Scientist: What surface of the target does this nanobody cover?

Colleague: A largely nonpolar patch on the formate dehydrogenase F4B subunit from Alphaproteobacteria, formed by several helices and a loop, with some acidic residues among them. Nobody has measured binding here; every structure and outcome is a computed prediction.

Scientist: Here is the target: MSGGLDEAAFVAALDRVSAARPDLDPLAAGLLAALDLGLPGDSRAFARTFGVEHALVLRALSGLEEAGLVAVTARDGRTQRTRYTTSGSRASVPSPPASSRA

And the starting nanobody: QVQLQESGGGLVQAGGSLRLSCAASGQTFSTLPVGWFRQAPGKEREFVALIGSSGSGTYYADSVQGRFTISRDNAETTVYLQMNSLKPEDTAVYYCAAGTILRLLLGGPEPYWGQGTQVTVSS

Modelled complex:
Amino acid sequence: MSGGLDEAAFVAALDRVSAARPDLDPLAAGLLAALDLGLPGDSRAFARTFGVEHALVLRALSGLEEAGLVAVTARDGRTQRTRYTTSGSRASVPSPPASSRA
Amino acid sequence: QVQLQESGGGLVQAGGSLRLSCAASGQTFSTLPVGWFRQAPGKEREFVALIGSSGSGTYYADSVQGRFTISRDNAETTVYLQMNSLKPEDTAVYYCAAGTILRLLLGGPEPYWGQGTQVTVSS
Repeated sequence: MSGGLDEAAFVAALDRVSAARPDLDPLAAGLLAALDLGLPGDSRAFARTFGVEHALVLRALSGLEEAGLVAVTARDGRTQRTRYTTSGSRASVPSPPASSRA
Repeated sequence: QVQLQESGGGLVQAGGSLRLSCAASGQTFSTLPVGWFRQAPGKEREFVALIGSSGSGTYYADSVQGRFTISRDNAETTVYLQMNSLKPEDTAVYYCAAGTILRLLLGGPEPYWGQGTQVTVSS
């Protein structure tokens, strides 16, 4: 359950996203797959975890935002670190009250 | 750095089958996903298939889905690509490489390409 990336779960999620949206390139599909697995929407964490340049992640996020598939919730003006969540009709976990309201 | 050696290529008629092998030495083989790529004359190298480090989690290019099967045997430090229902457009030099899943899908780890193994599918 905990620990590093579950590769089989990620590939399964990537397969589902790619089947639903064959127009997405692998990086965009990977961003959505990670969100579907419940990983937090954090551009730096994603870049580190998946071994992809941060600038490429940011470009993919911009495309996903333009397509209405993610919503950017914060951006650090100095580092460009970007927080995001799923948008549109994509399934999400119902929001129980956050304990910290962070 | 993992040292990878491709083998198993050859000449085969359309509709036939081949099995490619990607053999590695070093500890990092069992800790990294492995992918297969191919490059036809005059074309860019393209992704074919990948497999996760434990042998679970496979992903295929649309052009080979349902015809090719990737597998791995970490005890033998080898990854296999079973190619069935081969078509002339599968003709290419085939390469293997190790990397994270997304790095492989984005074109593999430049510049670490070996000599590859030639697959020729006659019509």

Numbering runs sequentially along each chain, with no antibody scheme. Each trial is compared with the template, the best design so far. What happens with S53W/S56G/T100S/G108S in the binder?

Colleague: In CDR2, S53 hydrogen-bonds to the target's E7, partly through backbone, and S56 grazes its A8. In CDR3, T100 packs on the target's F50 and hydrogen-bonds to its backbone, while G108 has no steady contact. The set is predicted to be very harmful, leaving no reliable binding pose. Tryptophan may disrupt the bonding to E7, but the blame can't be assigned to one mutation.

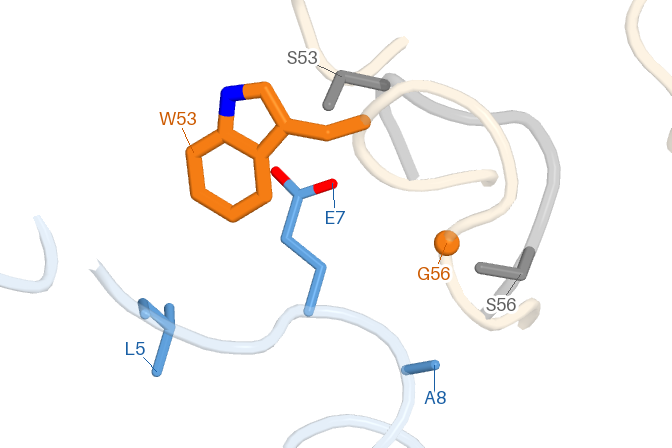
S53W and S56G laid onto the earlier pose near target L5, E7 and A8, with old side chains gray, new ones orange and target residues blue. Each close-up shows one of several predicted models, with close polar atoms joined by dashes; a bond that most other predictions lack is treated as absent in the text.

Scientist: And S56P alone, where the serine only brushes the target's A8?

Colleague: That is also predicted to be severely harmful. Proline brushes A8 just as serine does, so the contacts don't explain it. Its rigid backbone may distort CDR2.

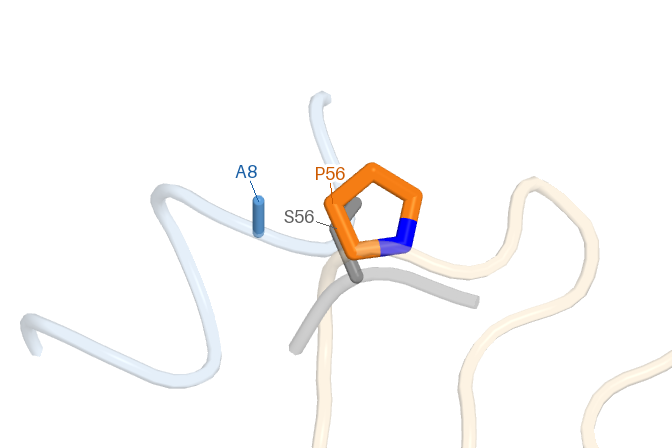
S56P beside target A8.

Scientist: What about L102H, in CDR3?

Colleague: L102 lies against the target's F10, F46, F50 and V52. The prediction is that histidine is very harmful, and no dependable pose emerges. A polar ring is probably a poor match for this greasy pocket.

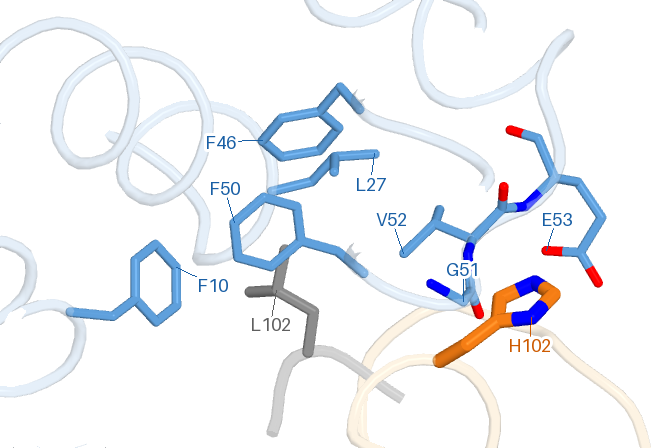
L102H laid onto the earlier pose, near target F10, F46, F50 and V52.

Scientist: How does L102F fare among those same target phenylalanines and valine?

Colleague: It too comes out as strongly harmful, with the binder's placement uncertain. Phenylalanine is nonpolar, so being greasy isn't sufficient. The ring may be too broad and stiff for the space.

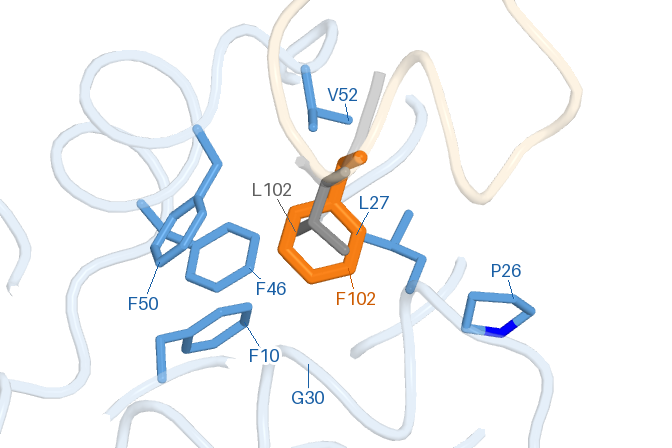
L102F with target F10, F46, F50 and V52.

Scientist: And replacing that pocket leucine through L102P?

Colleague: Proline is predicted to do great harm, again without a settled pose. It likely falls short of the pocket walls and constrains the CDR3 backbone too.

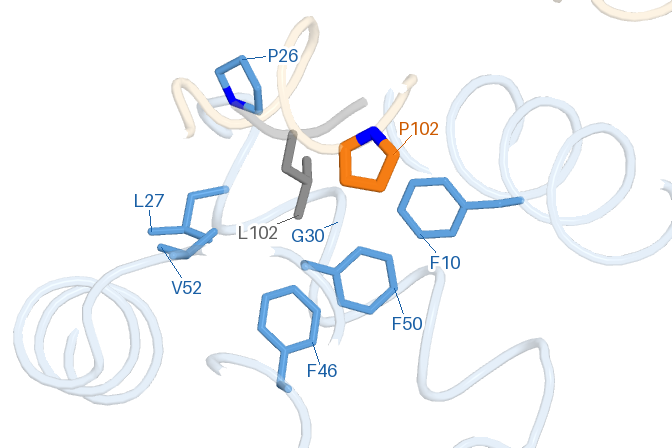
L102P near target F10, L27, F46 and F50.

Scientist: What does L32M/S53W/S56D/P111A do?

Colleague: The binder's L32, in CDR1, and P111, in CDR3, have no steady target contact. S53 bonds to the target's E7, and S56 skims A8. Together the mutations are predicted to be highly harmful, and no convincing pose is found. S53W is shared with the first trial, which makes it a suspect, though an aspartate near the acidic E7 could also hurt.

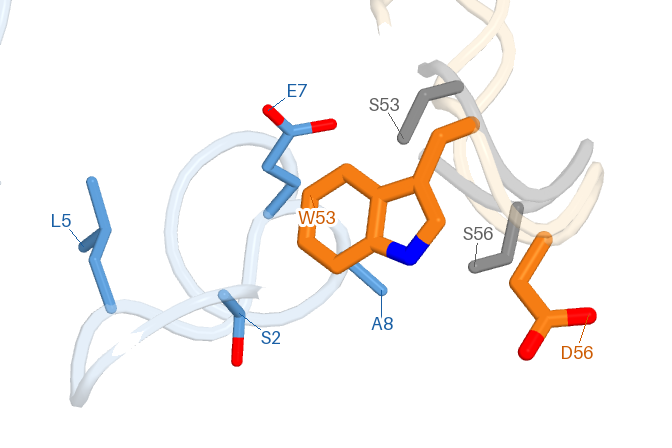
S53W and S56D near target S2, L5, E7 and A8.

Scientist: What about L102M, at the leucine that touches the target's F10, F46, F50 and V52?

Colleague: Methionine is predicted to be helpful, and this becomes the template. M102 keeps F10 and F50 and trades F46 and V52 for the target's L27 and G30, while the binder's L105 loses its packing on the target's P26. A slender, flexible, nonpolar chain can probably thread between the helices in a way that branched leucine and the rings cannot.

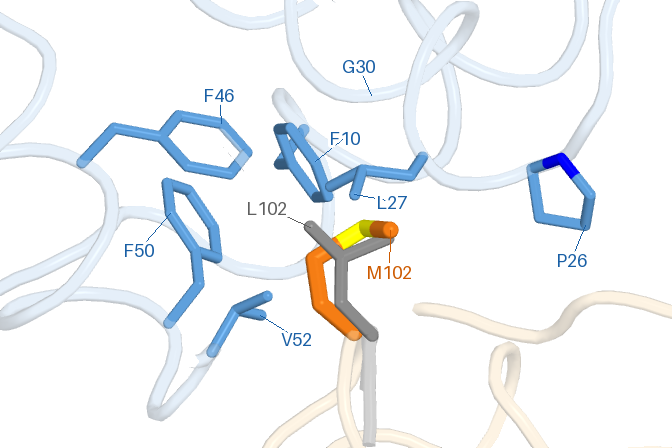
L102M among target F10, L27, G30, F46, F50 and V52.

Scientist: How does S56T go, at the serine that grazes the target's A8?

Colleague: It is predicted to be harmless, with no real gain, so the template stays. Threonine makes the same glancing contact, and its extra methyl seems to find little to pack against.

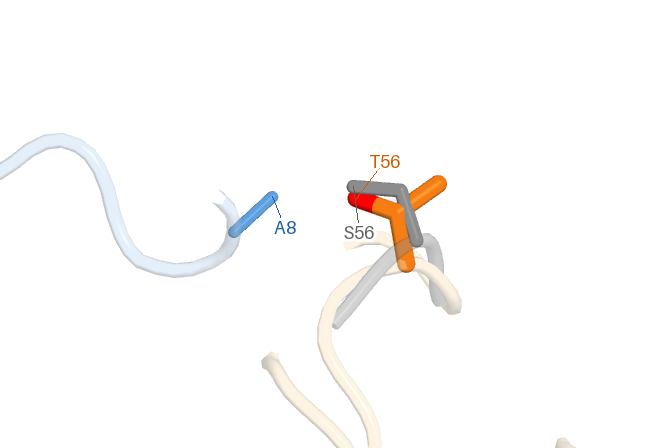
S56T next to target A8.

Scientist: And L106D?

Colleague: L106, in CDR3, rests on the target's L27 and V52. The predicted effect is very harmful. Aspartate gives up both for P26, and although the binder's L105 regains P26, its R103 stops packing on the target's G51. A charged group is costly to strip of water, and these nonpolar neighbours probably offer nothing in return.

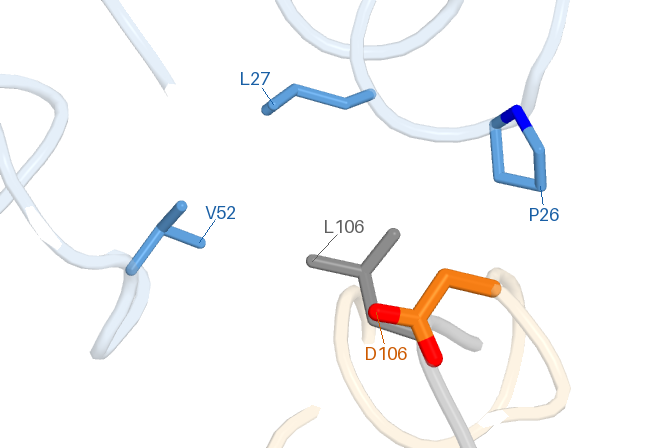
L106D with target P26, L27 and V52.

Scientist: What comes of Y59M/I101T/L105I/L106Q?

Colleague: The binder's Y59, in CDR2, lies across the target's V11, L14 and D15 and hydrogen-bonds to S18. In CDR3, I101 packs on the target's E7 and F10, L105 lightly touches L14 and P26, and L106 covers L27 and V52. This combination is predicted to be severely harmful, with no trustworthy pose. It removes an aromatic ring and makes two nonpolar side chains polar, plausibly weakening several parts of the interface at once. Their separate shares are unknown.

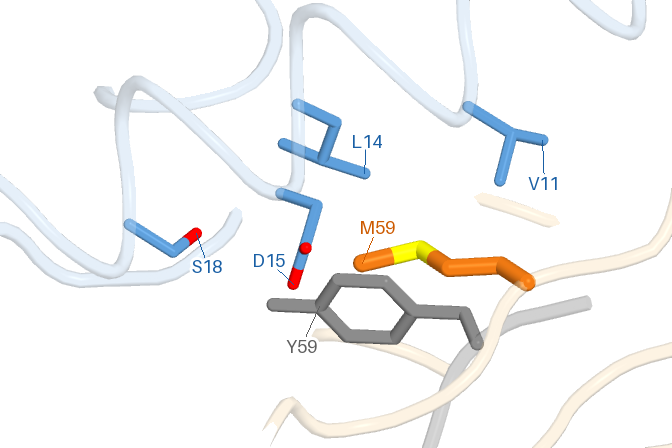
Y59M beside target V11, L14, D15 and S18.

Scientist: What about G108L, where the CDR3 glycine has no steady contact?

Colleague: That one is predicted to be helpful and joins L102M in the template. The new leucine only brushes the target's L56, which seems too little to explain the gain. Replacing a flexible glycine may also steady the loop.

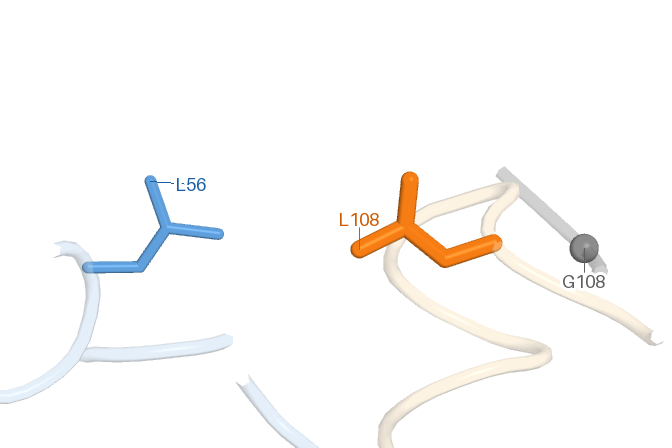
G108L near target L56.

Scientist: And S56G/T100S/M102L/P111A?

Colleague: The binder's S56 skims the target's A8, T100 packs and hydrogen-bonds at F50, M102 sits against F10, L27, G30 and F50, and P111 has no steady partner. As a group, these are predicted to be harmful. S100 keeps the hydrogen bond but loses the packing, and L102 leaves L27 while reaching F46 and V52. Elsewhere, the binder's I101 gains the target's V11, and L105 and L106 gain P26, but Y59 loses L14 and L106 loses V52. Undoing the methionine is a likely contributor, given its earlier effect, and losing threonine's methyl may be another.

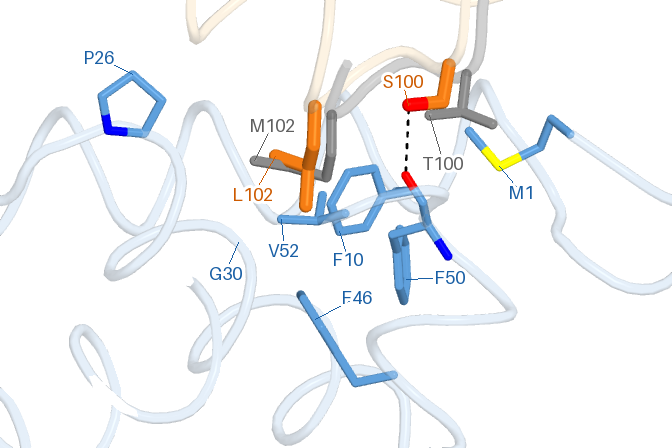
M102L and T100S with target F10, G30, F46, F50 and V52.

Scientist: What happens with R103Q?

Colleague: R103, in CDR3, packs on G51 in the target's loop and hydrogen-bonds to its backbone. Glutamine is predicted to be harmful on this template. It merely grazes the target's F50 and G51, and the hydrogen bond is gone. The shorter side chain seems to hold that loop less well in this setting.

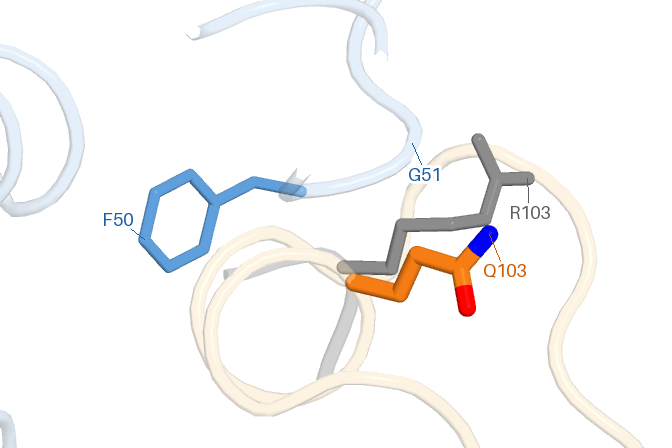
R103Q beside target F50 and G51.

Scientist: And G57A, in CDR2?

Colleague: G57 lightly touches the target's A8 and V11. Alanine is predicted to be harmless, leaving things about level, and isn't kept. It packs on the target's E7, A8 and V11, and the binder's R103 gains a salt bridge to the target's E53. Added contacts don't necessarily make a better design.

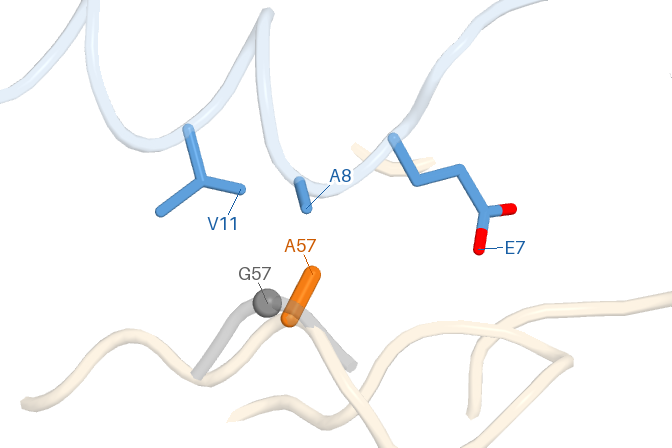
G57A with target E7, A8 and V11.

Scientist: What about G52T/G57A/R103Q/P111A?

Colleague: In CDR2, G52 grazes the target's E7, and G57 grazes A8 and V11. R103 holds the target's G51, and P111 has no steady contact. The combination is predicted to be helpful, and all four mutations enter the template. T52 packs on E7, A57 packs on A8 and V11, and here Q103 keeps both the packing and the backbone hydrogen bond at G51. A111 still has no steady partner. The binder's L105 gains the target's L14 and L106 gains P26, though its E110 now lies near the like-charged E53 of the target.

Since G57A alone is neutral and R103Q alone is harmful, the gain presumably comes from G52T, P111A or the way the mutations work together. A snugger CDR2 against the helix is plausible, but no variant isolates the cause.

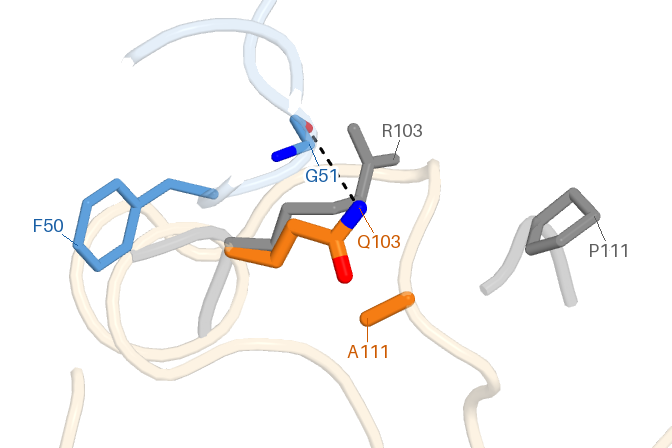
R103Q and P111A, shown with target F50 and G51.

Scientist: How does T52H do, with that threonine packed on the target's E7?

Colleague: The prediction makes it very harmful. Histidine keeps E7 and also reaches A8, but its ring probably crowds the gap between CDR2 and the helix.

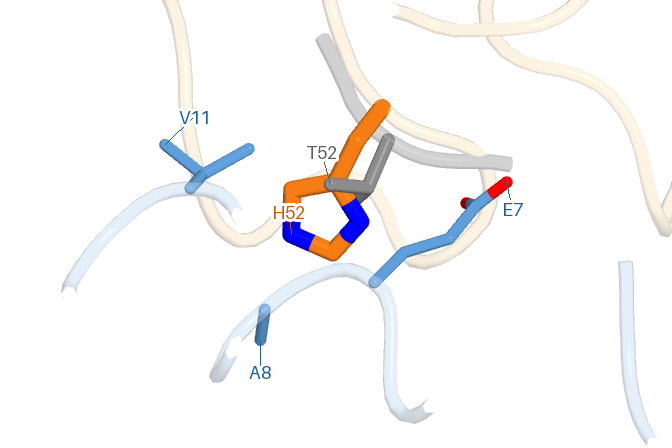
T52H near target E7, A8 and V11.

Scientist: And T52L, at the same contact with E7?

Colleague: Leucine is predicted to be harmful, though less so than histidine. It packs on the target's E7 and A8, and the binder's L105 picks up P26, but A57 loses A8 and Y59 loses D15. This suggests that a larger side chain here pushes the rest of CDR2 out of place.

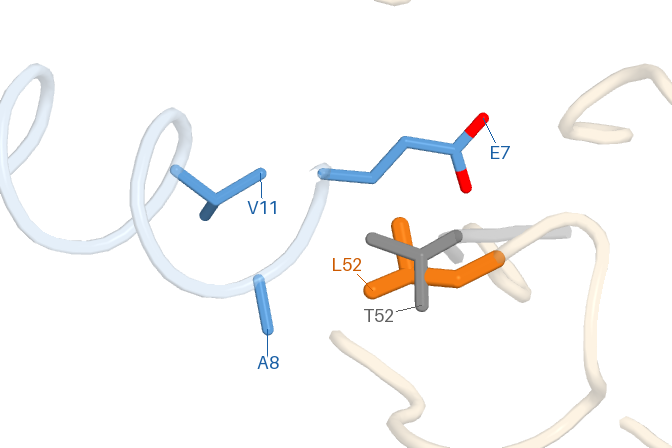
T52L near target E7, A8 and V11.

Scientist: What about S56N, at the serine just touching the target's A8?

Colleague: It is predicted to be harmless but no improvement, and the template is unchanged. Asparagine also barely meets A8, as fits a position at the edge of the interface.

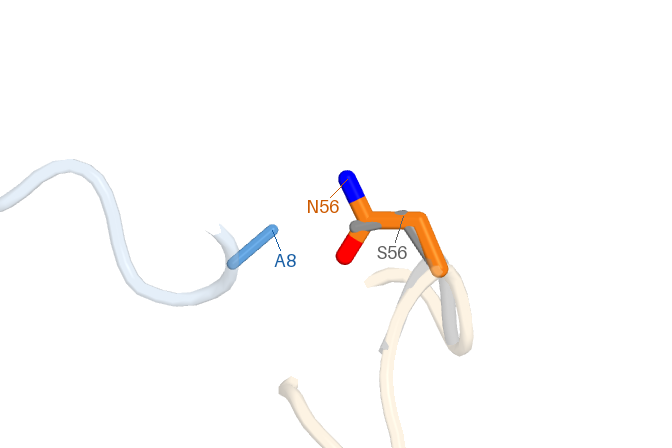
S56N beside target A8.

Scientist: Which design is best overall?

Colleague: The one carrying G52T/G57A/L102M/R103Q/G108L/P111A. It is predicted to be far better than the start, with a confidently modelled interface. Its sequence is: QVQLQESGGGLVQAGGSLRLSCAASGQTFSTLPVGWFRQAPGKEREFVALITSSGSATYYADSVQGRFTISRDNAETTVYLQMNSLKPEDTAVYYCAAGTIMQLLLGLPEAYWGQGTQVTVSS

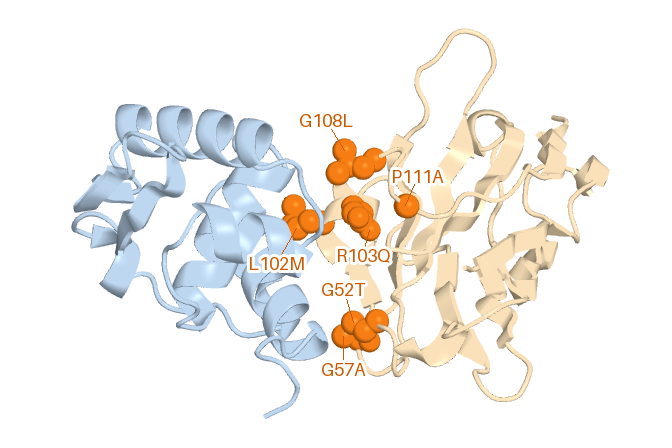
The final complex, with the target pale blue, the binder pale orange and the side chains that differ from the start as orange spheres.

Scientist: So what does this target want from a binder?

Colleague: The predictions favor a nonpolar CDR3 core. Position 102 does best with flexible methionine against the target's F10, L27, G30 and F50, and L106 covers the target's P26, L27 and V52. The binder's I101 and L105 add packing on F10 and L14, and leucine is preferred to glycine at 108. Beside that core, the binder's T100 and Q103 hydrogen-bond to the target backbone at F50 and G51, although glutamine works only alongside other mutations and is worse than arginine alone.

Along the helix bearing the target's E7, A8 and V11, the favored design has compact side chains: T52, the hydrogen-bonding S53, and A57. The binder's P33 also packs on E7, and its Y59 lies over V11 and D15. Position 56 tolerates serine, threonine or asparagine.

The predictions argue against rings, including proline, at binder position 102, aspartate at 106, bulky side chains at 52 and proline at 56. Tryptophan at 53 is suspect too, but it appears only together with other mutations.